# Editing a nanobody against a helix-turn-helix protein

The target was a helix-turn-helix domain-containing protein from the Patescibacteria group, possibly one domain of a longer chain.

Target sequence: MPDKKNLNLDNLPDLLTVREVAEILRVSPLTIKRWGKRGKLPAIRINSRGDRRYKKEAVLWMLGIQPKDQI

The binder was a 118-residue nanobody, numbered sequentially rather than by an antibody scheme.

Starting sequence: QVQLVEYGGGSVQAGGYLRLSCVASGSTSGIVWSGWYRQAPGKERELVASINSRGIINYADSVKGRFTISRDNAKNTVYLQMNSLKPEDTAVYYCAAIQYRGTISWYWGQGTQVTVSS

Predicted structure:
Amino acid sequence: MPDKKNLNLDNLPDLLTVREVAEILRVSPLTIKRWGKRGKLPAIRINSRGDRRYKKEAVLWMLGIQPKDQI
Amino acid sequence: QVQLVEYGGGSVQAGGYLRLSCVASGSTSGIVWSGWYRQAPGKERELVASINSRGIINYADSVKGRFTISRDNAKNTVYLQMNSLKPEDTAVYYCAAIQYRGTISWYWGQGTQVTVSS
């Protein structure tokens, strides 16, 4: 996720890494992990190591973007 | 195409208060999210408060209960009321907004200095 001004929602995967979410929301990865711990942005653990993924739709909800706005 | 201008920064003593304003101008339709970030010397930029088009508000834990974000849509203005200021609140505060018109566009203000002295 580069520092581009414009992001096309169709280019975003359905599950995002901590780094991708941090870039979208312009906060540190640590902030994203704190939000997960506090239930503000729940993480999905995808393996026994506890690697985190985040649903794109939850991130867009935080931004105020509704699913019907994707087109 | 959107310009953000911050007002209200300055110096105050600990325990004091300040109110920051962020006025948006230009083609402002489609702004779905507004936020205040801050960056102190030697520290990473952090999101302090945000408000989205659905009225959902978030605060950093360090300011919760002391800072209040609000919005006046008629004036295209977002406010940050900062009460019970502490020296650790000293930073440059940036207004930011996200406009969605099929793509996401970020806009930033130039920043305003807030200095809290004990």

The site spanned the target's N-terminal strand (K5 to L7), a patch around L25 and R26, helical W35 and R38, and the stretch from W61 to D69. The binder's CDR3 loop paired with the strand, CDR1 and CDR2 met W61 to I65, and the framework covered L25 to R38. All structures and binding outcomes here come from computation, not measurement. Each variant was made from the running best and compared with it.

1. The first variant changed the binder's R to N at position 54, I to R at position 56 and S to T at position 105, and was predicted to bind more tightly. In CDR2, N54 traded arginine's contact with target W61 for a hydrogen bond to target Q66, while R56 lay against W61 as isoleucine had. In CDR3, T105 kept a hydroxyl and the hydrogen bond to target N6. The new bond may have helped, though no edit was isolated. All three were carried forward.

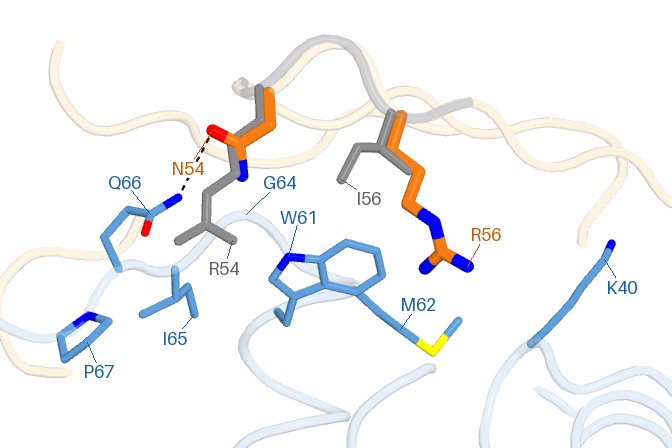
R to N at position 54 and I to R at position 56 near target W61 and Q66, with old side chains gray, new ones orange and target residues blue. In every panel, a dashed line is a polar contact in that particular model; the description keeps to bonds found in a majority of the models.

2. Changing N to Y at position 58, G to T at position 102 and I to F at position 104 was expected to reduce affinity. Binder Y58 reached target W35 but gave up a hydrogen bond to K40, and binder T102 found no steady partner. Binder F104 touched target L7, L9 and I24 but lost the backbone hydrogen bond to L7, and neighboring T105 lost its bond to target N6. The rigid ring may have disturbed the strand pairing. The running best stood.

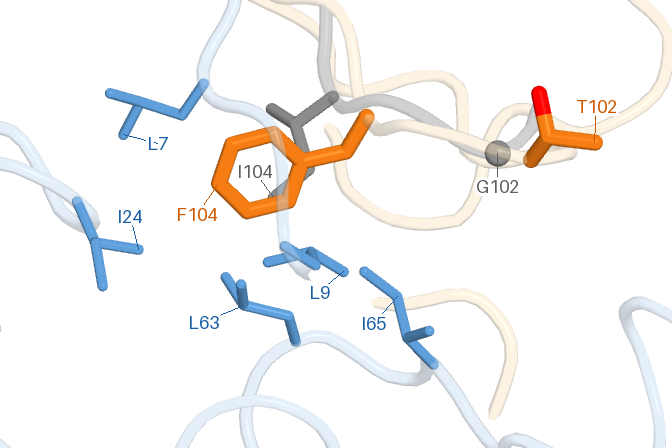
I to F at position 104 and G to T at position 102, with target L7, L9 and I24.

3. With V to T at position 32, W to F at position 33 and N to A at position 54, the nanobody was predicted to bind more tightly. In CDR1, T32 kept valine's contact with target I65, touched G64 and hydrogen-bonded to the L63 backbone, plausibly through its added hydroxyl. Binder F33 still covered target L63, and Y100 gained a bond to the target's D69 backbone. Binder A54 lost the bond to target Q66, which therefore seemed dispensable. This became the running best.

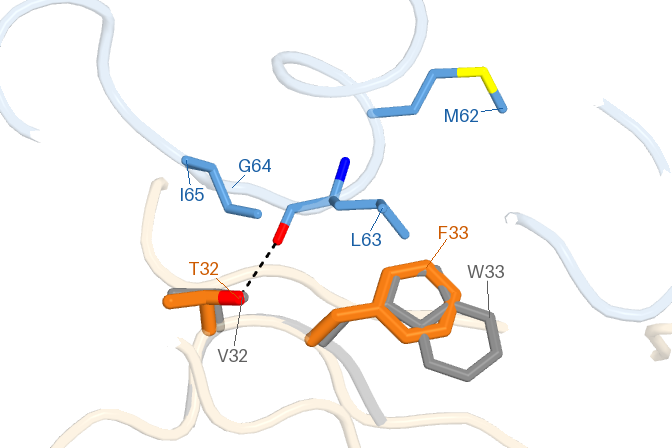
V to T at position 32 and W to F at position 33, with target L63, G64 and I65.

4. The edits F to Y at position 33, N to D at position 52 and I to W at position 98 were expected to reduce affinity sharply. Binder Y33 stayed on target L63, but D52 lost asparagine's hydrogen bonds to the backbone of target W61 and M62. Aspartate cannot donate to backbone carbonyls, a likely cost. Binder W98 reached target I24, L25 and R26, while W106 lost contact with L25, suggesting crowding. None was kept.

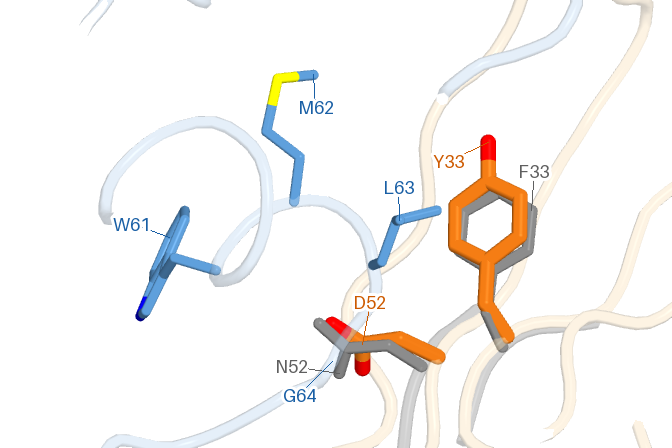
N to D at position 52 and F to Y at position 33, with target W61 to G64.

5. A variant with I to V at position 98 and I to M at position 104 was predicted to bind more tightly. Binder M104 preserved the backbone bond to target L7 and the contacts with L7, L9 and I65, and added I24. The smaller V98 only grazed target L63, which binder W106 now touched. Flexible methionine may have fitted this hydrophobic cluster without straining the strand. Both edits were adopted, although binder Y100 had lost its bond to target D69.

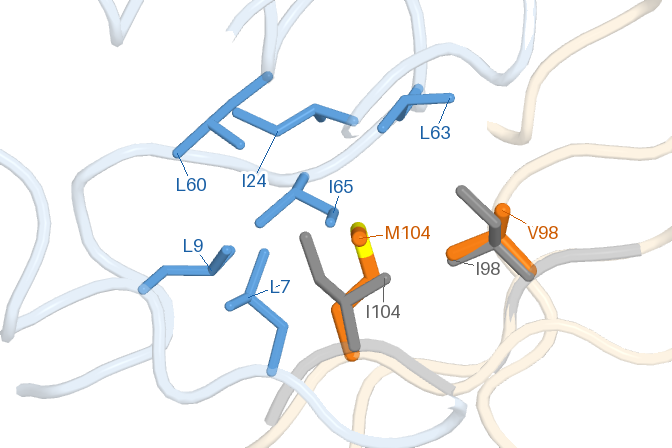
I to M at position 104 and I to V at position 98, with target L7, L9, I24 and L63.

6. Predicted binding was much weaker after F to S at position 33, N to A at position 52 and T to F at position 105. Binder S33 still met target L63, with far less side chain to offer. Binder A52 lost both bonds to the target backbone, and F105 could not hydrogen-bond to target N6. Binder S53 and W106 also lost their bonds to target G64 and K5, so two regions appeared to loosen together. The edits were dropped.

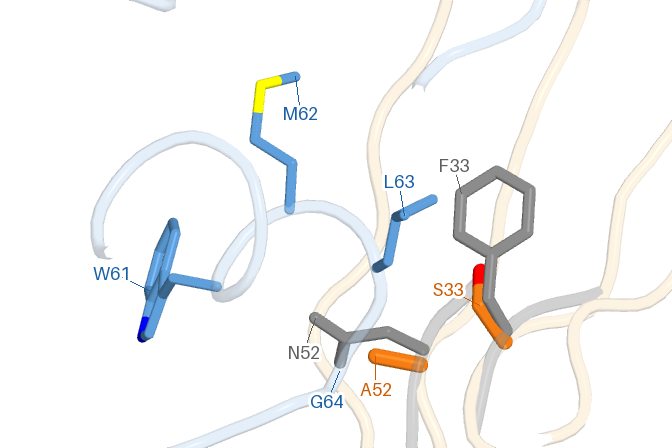
N to A at position 52 and F to S at position 33, with target W61 to G64.

7. Replacing Y with L at position 100 and W with V at position 106 was expected to reduce affinity greatly. The complex could not be modelled reliably, leaving the new contacts unknown. Binder Y100 had lain against target L9, I65 and D69, and W106 had spanned L25, R26 and L63 while bonding to the K5 and I24 backbones. Smaller aliphatic side chains probably could not cover those surfaces. The running best remained.

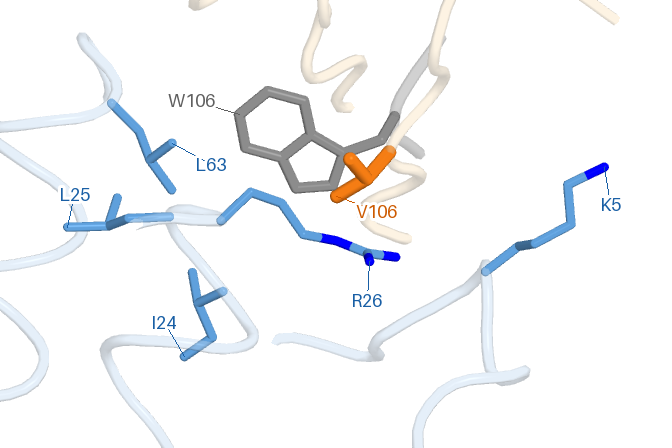
W to V at position 106, with target K5, I24, L25, R26 and L63.

8. The variant carrying N to Y at position 52, Y to V at position 59 and Y to S at position 100 was predicted to bind more weakly. Binder Y52 kept a bond to the target's M62 backbone but not to W61, and S53 lost its bond to target G64. Binder V59 no longer hydrogen-bonded to target K40, and S100 retained only target I65. New contacts elsewhere apparently did not compensate, and the variant was discarded.

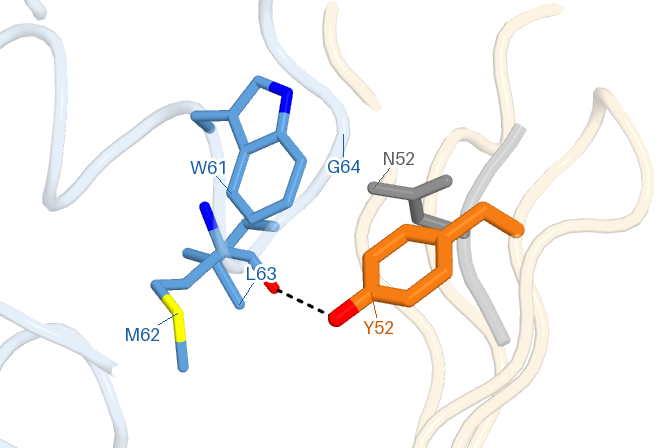
N to Y at position 52, with target W61 to G64.

9. Together, F to I at position 33, N to E at position 52 and Y to R at position 100 were expected to reduce affinity steeply. No dependable binding arrangement emerged. The edits removed the rings beside target L63 and L9, and put a carboxylate where asparagine had bonded to the target backbone. Any of these could have been responsible, and none was retained.

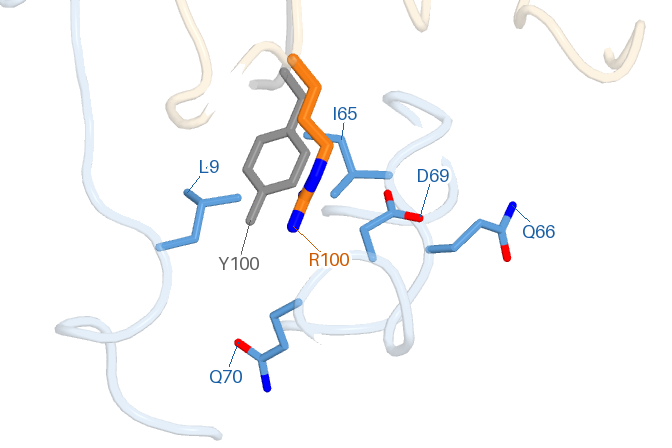
Y to R at position 100, overlaid on the earlier design's pose, with target L9, I65 and D69.

10. With T to V at position 32, N to Q at position 52 and V to P at position 98, the design was predicted to bind far more weakly. Binder V32 lost the hydrogen bond to target L63. Binder Q52 kept both of asparagine's bonds, yet S53 lost its bond to target G64. Binder P98 only brushed target L63, and W106 lost its pairing with target K5, perhaps because proline distorted CDR3. The running best was unchanged.

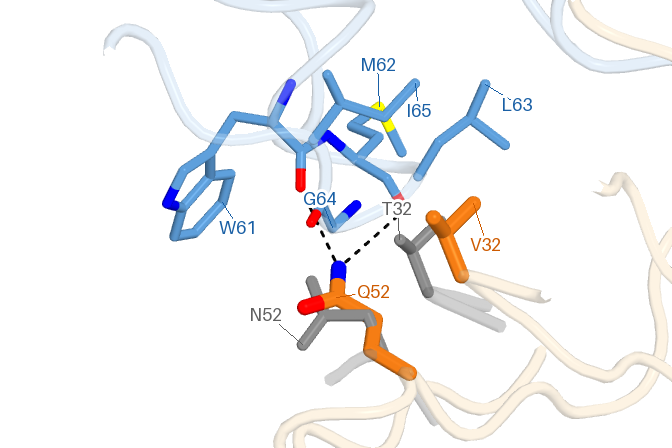
N to Q at position 52 and T to V at position 32, with target W61 to I65.

11. Changing F to Y at position 33, R to N at position 56 and T to I at position 103 was expected to enhance affinity. Binder Y33 and N56 kept their predecessors' contacts with target L63 and W61, and I103 lay against target N6 and N8 instead of L7 and N8. Binder L47, A54 and N58 gained contacts with target V27, W35 or W61, while hydrogen bonds to target M62 and K40 disappeared. These mixed shifts did not clearly explain the gain, but suggested that Y33 was not the problem in variant 4. All three edits went forward.

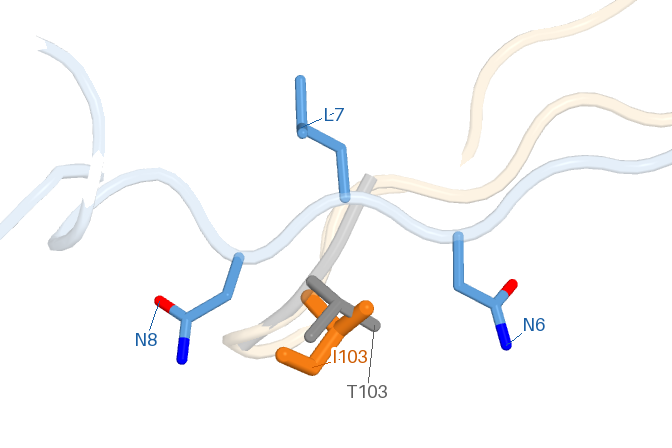
T to I at position 103, with target N6, L7 and N8.

12. A large drop in predicted affinity followed A to W at position 54, V to W at position 98 and Y to K at position 100. Both new tryptophans added contacts, W54 around target W61 and Q66, and W98 around target L7 and I24. However, binder K100 lost tyrosine's contacts with target D69 and Q70, including a backbone hydrogen bond, and M104 lost target L63. Extra bulk may have displaced better-fitting neighbors. The edits were set aside.

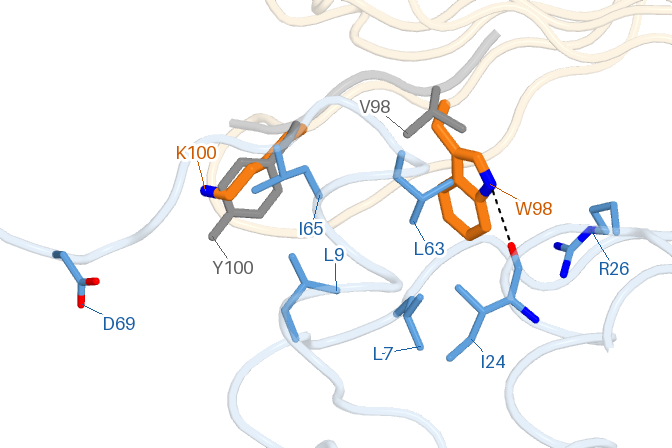
Y to K at position 100 and V to W at position 98, with target L7, L9, I24 and D69.

13. The pair T to G at position 32 and Y to D at position 33 was expected to reduce affinity markedly. The model gave no trustworthy placement. Glycine removed the hydroxyl that had probably bonded to target L63, and aspartate replaced the ring against that leucine with a charge, likely a poor match. Neither was kept.

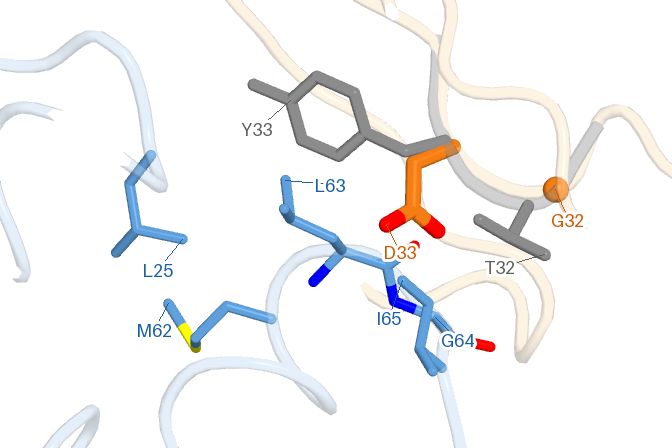
Y to D at position 33 and T to G at position 32, overlaid on the earlier design's pose, with target L63 and G64.

14. After Y to R at position 33, N to D at position 56 and Y to F at position 100, the nanobody was predicted to bind much more weakly. Its position on the target was uncertain. The edits put charges where the binder had touched target L63 and W61, and removed the hydroxyl that may have bonded to target D69. Phenylalanine alone could therefore not be blamed. The running best held.

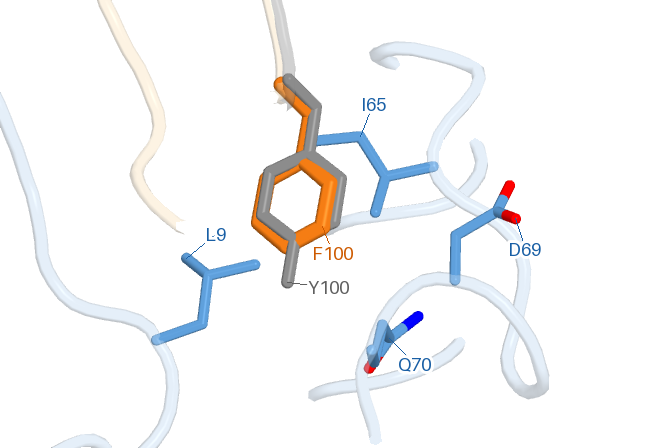
Y to F at position 100, overlaid on the earlier design's pose, with target L9, I65, D69 and Q70.

15. Substituting N to W at position 52, M to L at position 104 and W to Q at position 106 was expected to reduce affinity severely. No reliable complex was obtained. Leucine preserved hydrophobic character, so likelier causes were bulk beside target G64 or loss of the ring across target L25, R26 and L63. The variant was dropped.

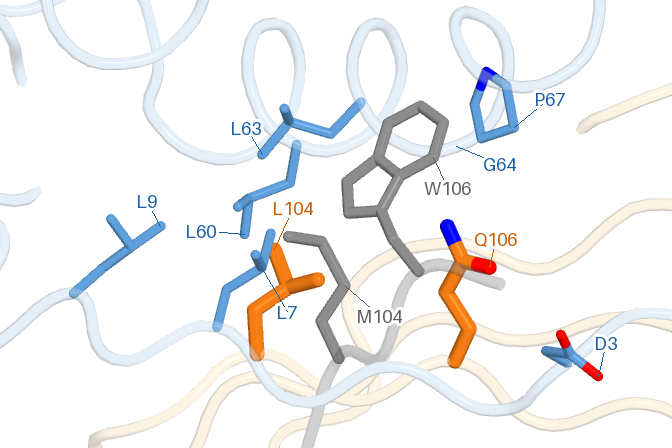
M to L at position 104 and W to Q at position 106, with target L7, L9 and L63.

16. The combination of T to M at position 32, Y to G at position 33 and N to W at position 52 was predicted to bind far more weakly. Again the binding arrangement was unresolved. The edits removed the side chains that had bonded to the backbone of target L63 and W61, along with the ring covering L63, probably undoing the fit there. They were not adopted.

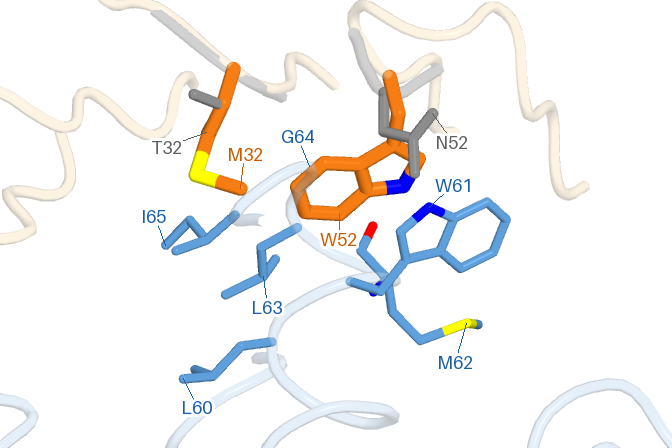
N to W at position 52 and T to M at position 32, overlaid on the earlier design's pose, with target W61 to G64.

The best design overall was variant 11, predicted to bind far more tightly than the start, with a confidently modelled interface. Its changed residues were T32, Y33, A54, N56, V98, I103, M104 and T105.

Final sequence: QVQLVEYGGGSVQAGGYLRLSCVASGSTSGITYSGWYRQAPGKERELVASINSAGNINYADSVKGRFTISRDNAKNTVYLQMNSLKPEDTAVYYCAAVQYRGIMTWYWGQGTQVTVSS

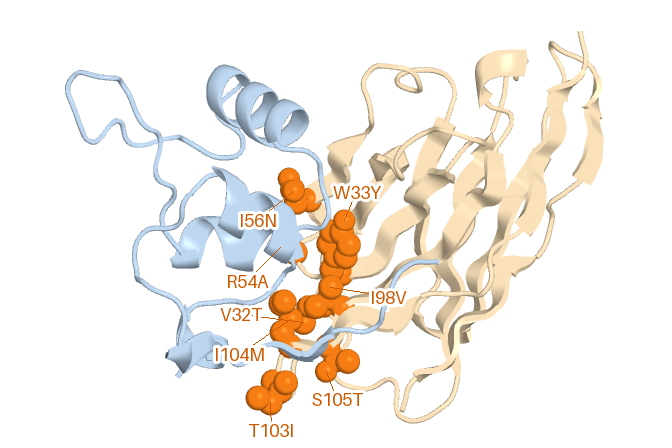
The final complex, with the target pale blue, the binder pale orange and side chains that differ from the start as orange spheres.

Although edits were always tested in groups, the predictions favored a consistent pattern. Along the target's N-terminal strand, they favored backbone pairing from binder positions 104 and 106, a flexible hydrophobic side chain at 104 and a small hydroxyl-bearing one at 105. They favored W106 across target L25, R26 and L63, and Y100 against target L9, I65 and D69. Around target W61 to G64, they favored an aromatic ring at binder position 33, with T32 and N52 bonding to the target backbone. Binder positions 54 and 56 were more permissive, and the framework retained Y37 against target R26 and a salt bridge from D61 to target R38. The predictions disfavored variants with charged or tiny side chains at binder position 33, tryptophan or proline at 98, or any tested replacement of N52, Y100 or W106.